# Shaping a minibinder against dTDP-fucosamine acetyltransferase

The target, a bacterial dTDP-fucosamine acetyltransferase: MTTYNIRFATEEDIPQIIELCAAHAEFEQASYDATGKAEELKKHLFIAKNDVKCLVVEMNKELVGYATFIKQFSTWDANFYVYLDCLFMNEKARNLGIGLQLMEEIKAYAKNEECSVIQWQTPNFNVNAIRFYKRLGATSKSKERFSWNV

The starting design, a 94-residue minibinder: MSPKLRRLLQQYAALQRQYAFALRKSARIRRRIARGDKTLGSSTDPDDDPDDDFDYDEDASLDDLYKQVGEIIVGQKEQLAELAAEIIAEAARQ

Backbone model:
């Protein structure tokens, strides 16, 4: 019997969340070093004061997707919005509408937190995801993303 | 309200949204099957847009998906009943 559940992560999920992060990085053609990250994820998702939330998609007792998001302040709006940091589902989660349902759960969180905007980014090569996001009614803008090592 | 009861109510609301979504998807798939569609990507009608996901397989069988969604609906209905019982029990402790 096929089952799935979209729920907030718990500490017991960390090993599988790390596996999903590695698969997510591979999809985006990036590297992922898991060293020490189980302890840091435990700290930042569950123990330390922070606004980072993590939803997981559990299918048949296996994690097949995750999303991380955080409330961020917009100086120009003088208000908070939800920033979607990571969003990934592996191939086992395809075709069932779980992607839309996961976005709806993030939207429910945003509404409950009195945020009216959710913002995120996706690589230009991810044409399928971009098409999906536009169908949701999201609008996009091109911007340069800079990184500066300190 | 106790923190535990608040968490249970939030879980119940989330599962209700997921259940309602699964019911709508089941109904949409059934209409496509009745019309003669065979695969997720087989329609050219814009109202039949199959991409409830940011990645999907155009060749996926609608018959197989209908069965899978049906199984999901049964599981979600059972989970809702279990959560409702937990909520009732926790509320009685207030």
């Amino acid at each position: 019997m096929t089952t799935y559940n979209i729920r907030f992560a718990t500490e017991e999920d960390i090993p599988q969340i790390i596996e999903l992060c590695a698969a997510h990085a591979e999809f985006e053609q990036a590297s992922y070093d898991a060293t020490g990250k189980a302890e840091e994820l435990k700290k930042h998702l569950f123990i330390a004061k922070n606004d980072v939330k993590c939803l997981v998609v559990e299918m048949n007792k296996e994690l097949v997707g995750y999303a991380t998001f955080i409330k961020q302040f917009s100086t120009w709006d003088a208000n908070f919005y939800v920033y979607l940091d990571c969003l990934f589902m592996n191939e086992k989660a395809r075709n069932l509408g779980i992607g839309l349902q996961l976005m709806e759960e993030i939207k429910a969180y945003a509404k409950n937190e009195e945020c009216s905007v959710i913002q995120w980014q996706t690589p230009n090569f991810n044409v399928n995801a971009i098409r999906f996001y536009k169908r949701l009614g999201a609008t996009s803008k091109s911007k340069e993303r800079f990184s500066w090592n300190v | 309200m106790s923190p535990k009861l608040r968490r249970l109510l939030q879980q119940y609301a989330a599962l209700q949204r997921q259940y309602a979504f699964a019911l709508r998807k089941s109904a949409r798939i059934r209409r496509r099957i009745a019309r003669g569609d065979k695969t997720l990507g087989s329609s050219t009608d814009p109202d039949d847009d199959p991409d409830d996901d940011f990645d999907y397989d155009e060749d996926a069988s609608l018959d197989d998906l209908y069965k899978q969604v049906g199984e999901i609906i049964v599981g979600q209905k059972e989970q809702l009943a279990e959560l409702a019982a937990e909520i009732i029990a926790e509320a009685a402790r207030q």

The site centres on target residues Arg94 to Gln101, where a loop runs into a helix. The binder's first helix lies against this stretch, its acidic loop reaches toward target Met89 and Phe132, and its second helix meets the target's N-terminus. All structures and binding outcomes here are computed predictions, not measurements.

Each variant is built on the best design so far and compared with it. Only an improvement is carried forward.

## The acidic loop and its flanking helices

We begin with D55L, which removes a binder aspartate that forms a salt bridge with target Arg94. Note that predicted affinity stays as it is. The leucine rests against target Met89, Asn90, Glu91 and Arg94 and makes a backbone hydrogen bond with Asn95, which may offset the lost charge pair.

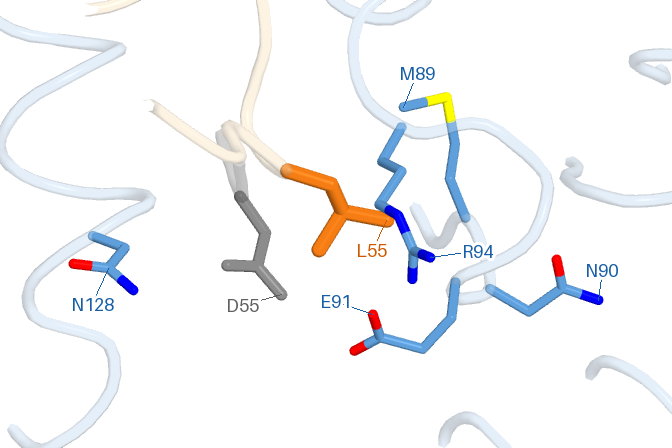
D55L near target Met89, Asn90, Glu91 and Arg94, with the old side chain gray, the new one orange and target residues blue. In every panel, a dashed line is a polar contact in that particular model; only those that persist from model to model count as bonds in the text.

Here V74I is examined, at a second-helix valine that only grazes target Met1. Predicted binding is unaffected. The longer isoleucine does reach Met1, but a small contact with a chain end is probably worth little.

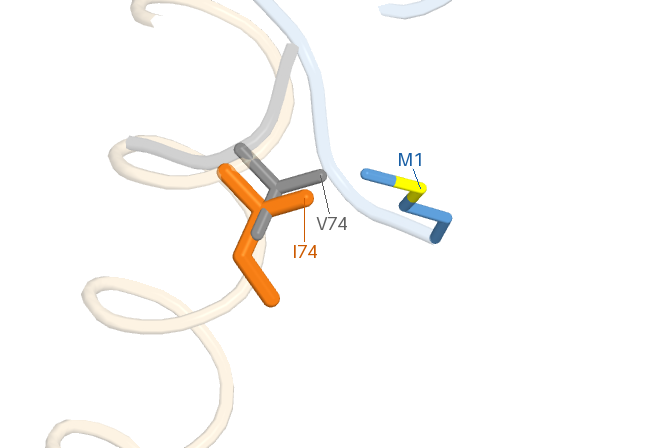
V74I beside target Met1.

The next variant pairs D55Y with Q76H, replacing the salt-bridge partner of target Arg94 and a second-helix glutamine that hardly reaches target Tyr4. The effect on modelled binding is positive, and both substitutions are kept. Tyr55 contacts target Phe27 and Arg94 and hydrogen-bonds to Asn126, while His76 lies against target Tyr4 and bonds to its backbone. Each ring combines packing surface with a polar group, so either could be responsible.

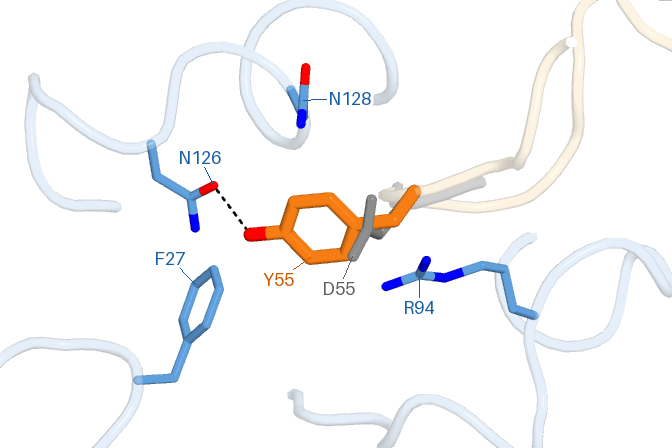
D55Y among target Phe27, Arg94, Asn126 and Asn128.

The binder is now changed by Q18E, F21W and D53F. In its first helix, Gln18 bonds to the backbone of target Ile6, and Phe21 covers target Gly97, Leu100 and Gln101. In its loop, Asp53 bonds to the target backbone from Gly97 to Gly99. What follows is a large predicted impairment. The variant cannot be placed reliably, so new contacts are unknown. Crowding by the larger rings or a poorly accommodated charge are both plausible causes.

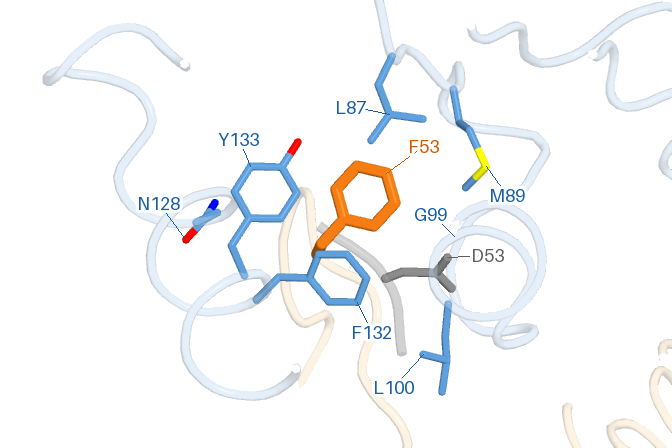
D53F laid onto the earlier design's pose, near target Met89, Gly99, Leu100 and Phe132.

D53S alone shortens that same aspartate, the partner of target Gly97 to Gly99. It is expected to leave binding as is. The serine gives up those hydrogen bonds and just brushes target Phe132, and binder Asp52 loses its backbone bond to target Leu100. Aspartate generally suits the exposed amides at the start of a helix, yet here it appears dispensable.

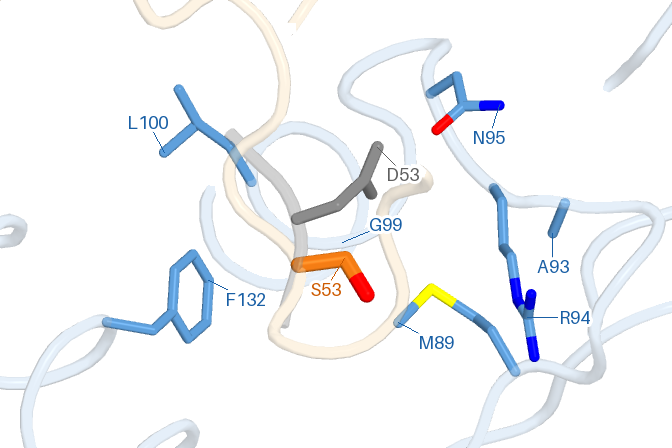
D53S near target Asn95, Gly99, Leu100 and Phe132.

## The helices around target Tyr4 and Leu96

Consider R17K, K25Y and I72V together. Binder Arg17 forms a salt bridge with target Glu105, binder Lys25 touches target Leu96, and binder Ile72 sits against target Thr2, Tyr4 and Leu96. Note that computed affinity holds level. Tyr25 adds packing and a hydrogen bond at target Asn95, but Lys17 loses the salt bridge and Val72 no longer reaches target Leu96. Gains and losses may cancel.

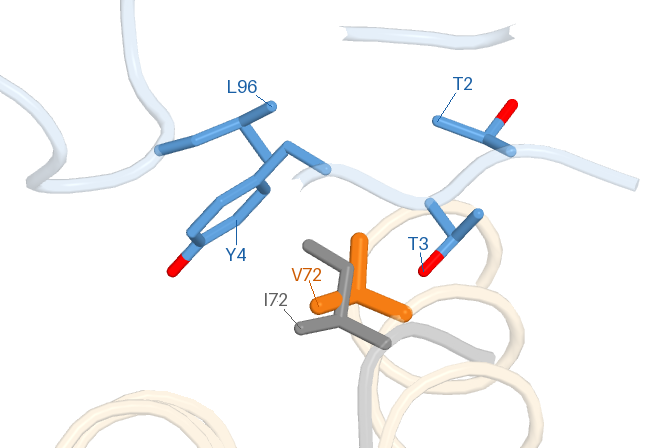
I72V near target Thr2, Tyr4 and Leu96.

Here Q18N and H76M are examined, replacing side chains that bond to the backbone of target Ile6 and Tyr4, respectively. Predicted binding is diminished. Both new residues touch Tyr4, but neither keeps its predecessor's hydrogen bond. Asparagine is probably too short, and methionine lacks histidine's polar nitrogens. The cost cannot be assigned to either alone.

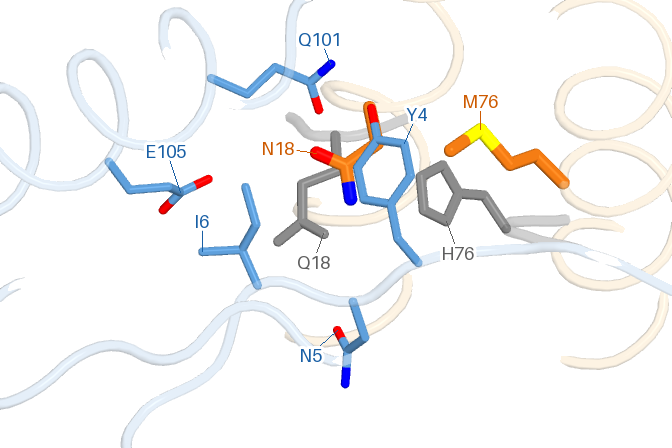
Q18N and H76M near target Tyr4, Ile6 and Gln101.

Q68W and H76L replace a glutamine resting on target Leu96 and, again, the histidine at target Tyr4. The effect on computed binding is negative. Trp68 spreads over target Thr2, Met59 and Leu96, while Leu76 scarcely meets target Tyr4 and binder Glu71 loses its bond to the backbone of target Thr2. The added packing apparently cannot make up for these losses.

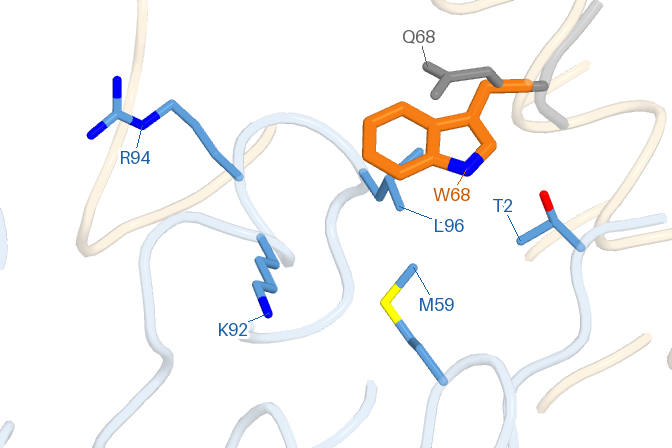
Q68W near target Thr2, Met59 and Leu96.

The binder is next changed by F21Y, S26H and I72V. Phe21 covers target Gly97, Leu100 and Gln101, Ser26 has no lasting partner, and Ile72 meets target Thr2, Tyr4 and Leu96. What follows is a predicted enhancement, and all three are carried forward.

Tyr21 keeps target Gly97 and Gln101, His26 makes no stable contact, and Val72 releases target Leu96 while making a backbone bond with Thr2. Elsewhere, binder Lys25 and Tyr55 gain bonds to the backbone of target Asn95 and Met89, respectively. The benefit may therefore come from a general resettling of the interface.

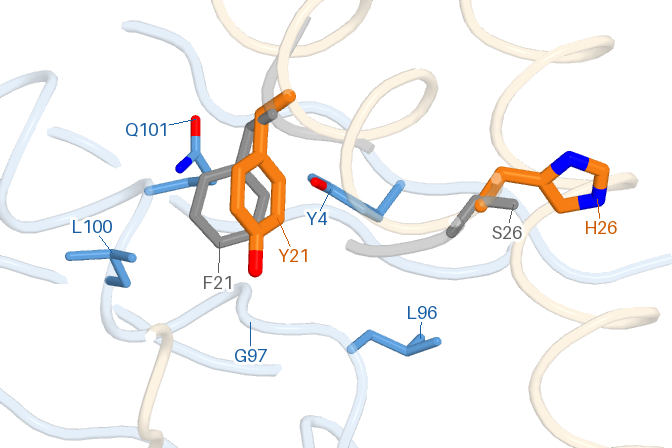
F21Y and S26H with target Leu96, Gly97, Leu100 and Gln101.

## Around target Asn95 and the N-terminal strand

Y56Q replaces a binder loop tyrosine in only marginal contact with target Asn95. It is expected to improve binding, and it is kept. The glutamine's contact is just as marginal, so the contacts do not explain this gain.

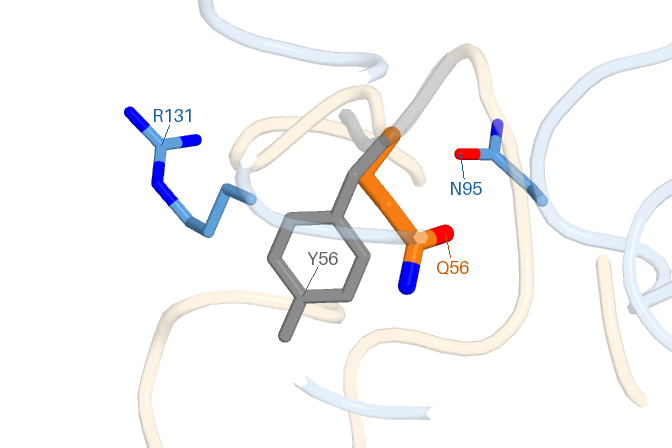
Y56Q near target Asn95 and Arg131.

Q11N shortens a first-helix glutamine that has no persistent target contact. Note that predicted affinity improves, so Asn11 joins the best design so far. It lies against target Arg7 and Phe8 and bonds to the Phe8 backbone. The binder's own Arg7 now meets target Phe8 and Thr10, and its Ala14 meets target Glu105. The shorter amide probably sits at a better distance from the strand, letting the helix settle against it.

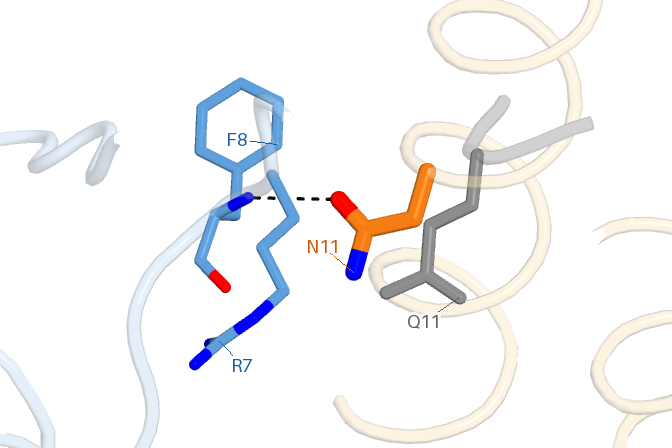
Q11N beside target Arg7 and Phe8.

Here H76Y is examined, changing only the histidine that touches target Tyr4 and bonds to its backbone. Modelled binding is diminished. Tyrosine preserves the packing but loses the bond, and binder Ala14 parts from target Glu105. Methionine and leucine lost the same bond, which suggests that this position needs a well-placed polar atom as well as bulk.

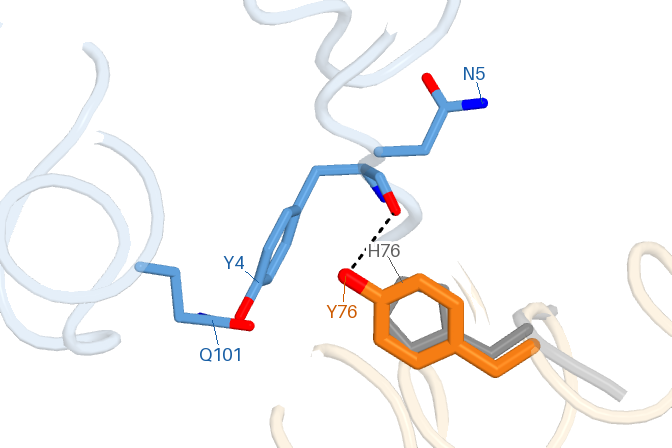
H76Y near target Tyr4, Asn5 and Gln101.

V72I restores the starting residue where valine touches target Thr2 and Tyr4. The effect on predicted binding is neutral, so valine stays. Isoleucine keeps the backbone bond to Thr2 and regains target Leu96, apparently to little benefit. This hints that the earlier gain from F21Y, S26H and I72V owed more to one or both of the first two.

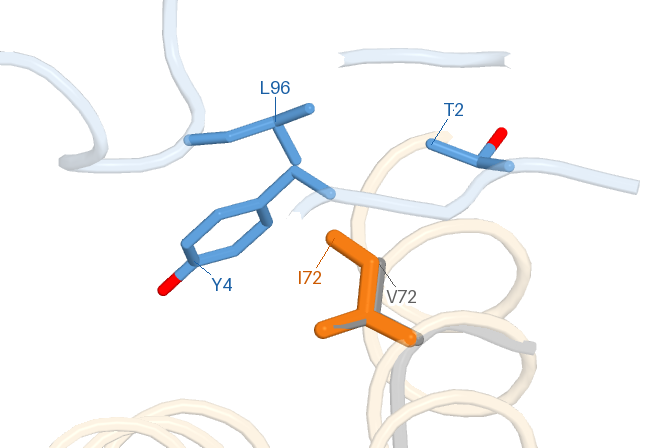
V72I among target Thr2, Tyr4 and Leu96.

## The first helix, the loop and their neighbours

The binder is changed by Q10M and D52E. Gln10 rests on target Phe8, and Asp52 forms a salt bridge with target Arg135. No net effect on binding is predicted. Met10 keeps the Phe8 contact, while Glu52 trades the salt bridge for packing and a backbone bond at target Leu100, seemingly an even exchange.

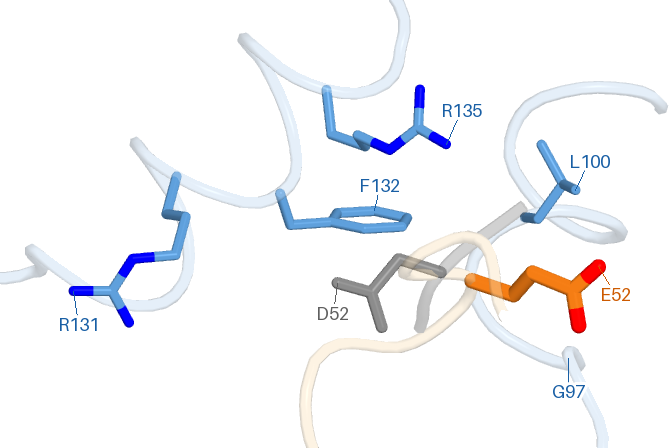
D52E near target Leu100, Phe132 and Arg135.

N11V and L40Q replace the asparagine bonded to target Phe8 and a loop leucine lying against target Asn95. They are expected to weaken binding greatly. Val11 holds no lasting contact, Gln40 only skims target Asn95, and binder Arg7 and Gln10 both leave target Phe8. Valine's side chain cannot hydrogen-bond, which may release this end of the helix, although L40Q could share the blame.

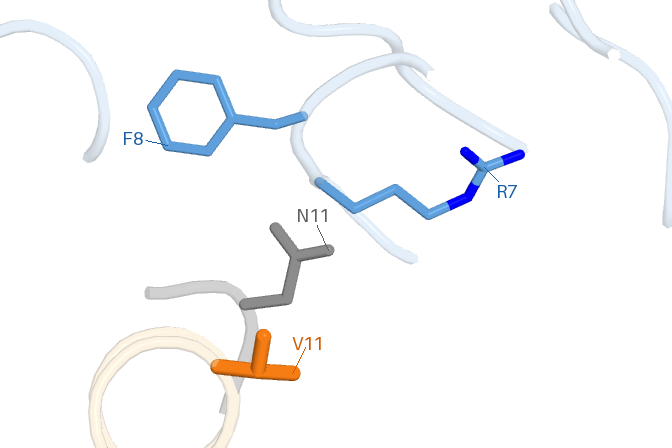
N11V beside target Arg7 and Phe8.

L65V trims a second-helix leucine that leans on target Asn95. Note that computed affinity is about the same. The valine makes only glancing contact with target Asn95 and Leu96, while binder Gln18 picks up target Tyr4. Close packing at this position seems to be of minor importance.

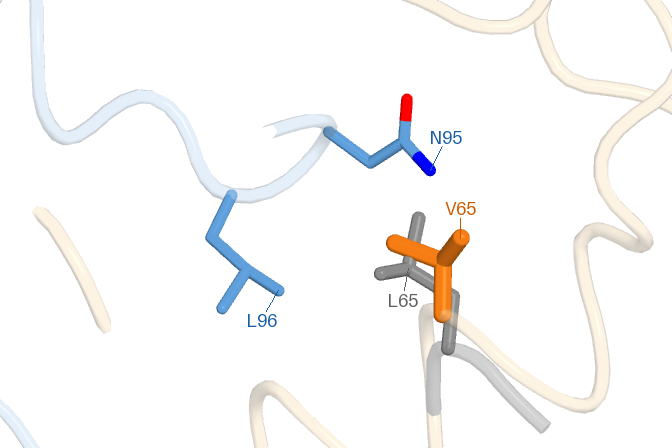
L65V near target Asn95 and Leu96.

Here R7A, Y55D and V72A are examined. Binder Arg7 touches target Phe8 and Thr10, binder Tyr55 spans target Met89 to Glu91 and Arg94, and binder Val72 meets target Thr2 and Tyr4. Predicted binding is diminished. Ala7 disengages, and Ala72 keeps its backbone bond but packs only against target Tyr4. Asp55 regains the salt bridge to target Arg94 as binder Asp57 loses its own. The variant likely gives up surface with no net gain in charge pairing.

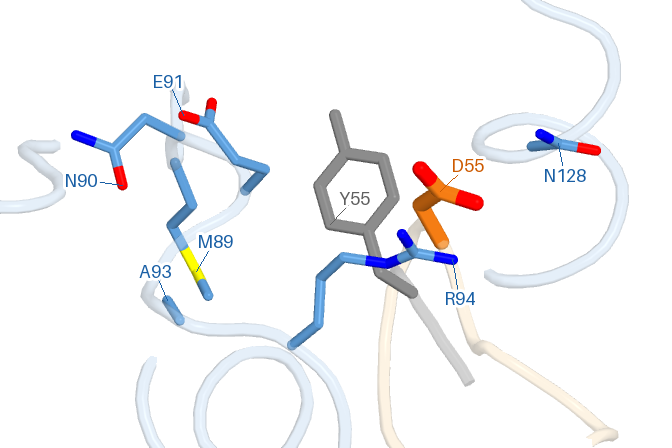
Y55D near target Met89, Asn90, Glu91 and Arg94.

F54Y adds a hydroxyl to the loop phenylalanine nestled among target Leu87, Met89, Gly99, Ala129, Phe132 and Tyr133. The effect on modelled binding is neutral. The tyrosine retains Met89, Ala129 and Phe132, and its backbone bonds to target Asn128. That bond may compensate for less extensive packing in this largely hydrophobic pocket.

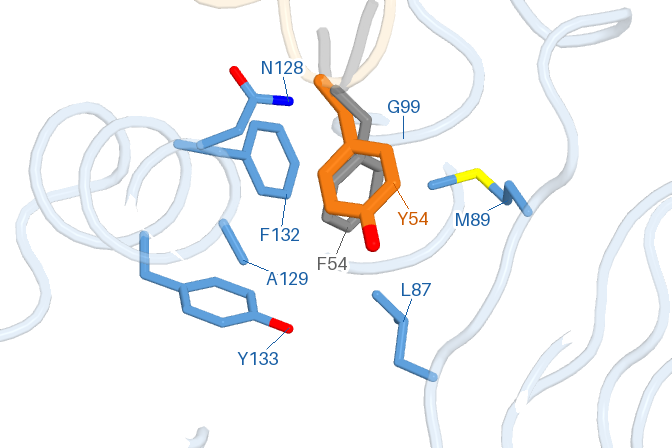
F54Y among target Leu87, Met89, Asn128, Phe132 and Tyr133.

## The whole interface

The best design overall carries Q11N, F21Y, S26H, D55Y, Y56Q, I72V and Q76H. Its interface is modelled with confidence, and it is predicted to bind far better than the start.

Its sequence: MSPKLRRLLQNYAALQRQYAYALRKHARIRRRIARGDKTLGSSTDPDDDPDDDFYQDEDASLDDLYKQVGEVIVGHKEQLAELAAEIIAEAARQ

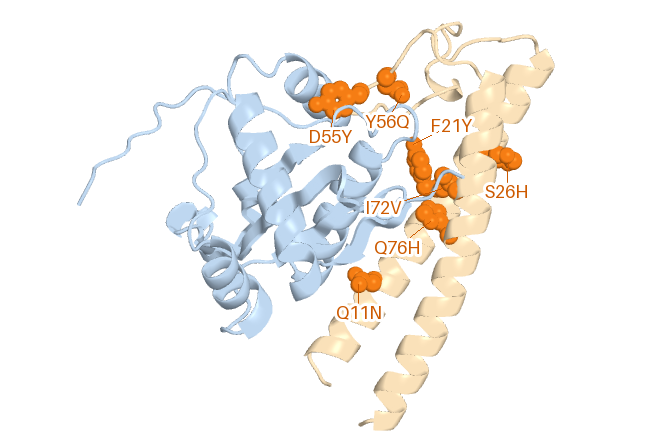
The final complex, with the target pale blue, the binder pale orange and side chains that differ from the start as orange spheres.

The predictions favor polar side chains that reach the backbone of the target's N-terminal strand. The clearest cases are binder Asn11 at target Phe8 and binder His76 at target Tyr4, each supported by a single substitution. Binder Gln18 at target Ile6 fits the same pattern, though it is changed only alongside other residues.

In the binder's loop, they favor an aromatic ring at 54, either phenylalanine or tyrosine, for the pocket by target Met89 and Phe132. They also prefer glutamine to tyrosine at 56, for reasons the contacts do not show. Binder Tyr55 along target Met89 to Arg94, and binder Tyr21 over target Gly97 and Gln101, belong to improved combinations without being isolated. There is latitude elsewhere in the binder: aspartate or serine at 53, leucine or valine at 65, and valine or isoleucine at 72 and 74.

The predictions disfavor trading the strand-directed hydrogen bonds for hydrophobic bulk, and shrinking binder positions 7, 55 and 72 together. They also argue strongly against combining larger rings at 21 and 53 with an acid at 18.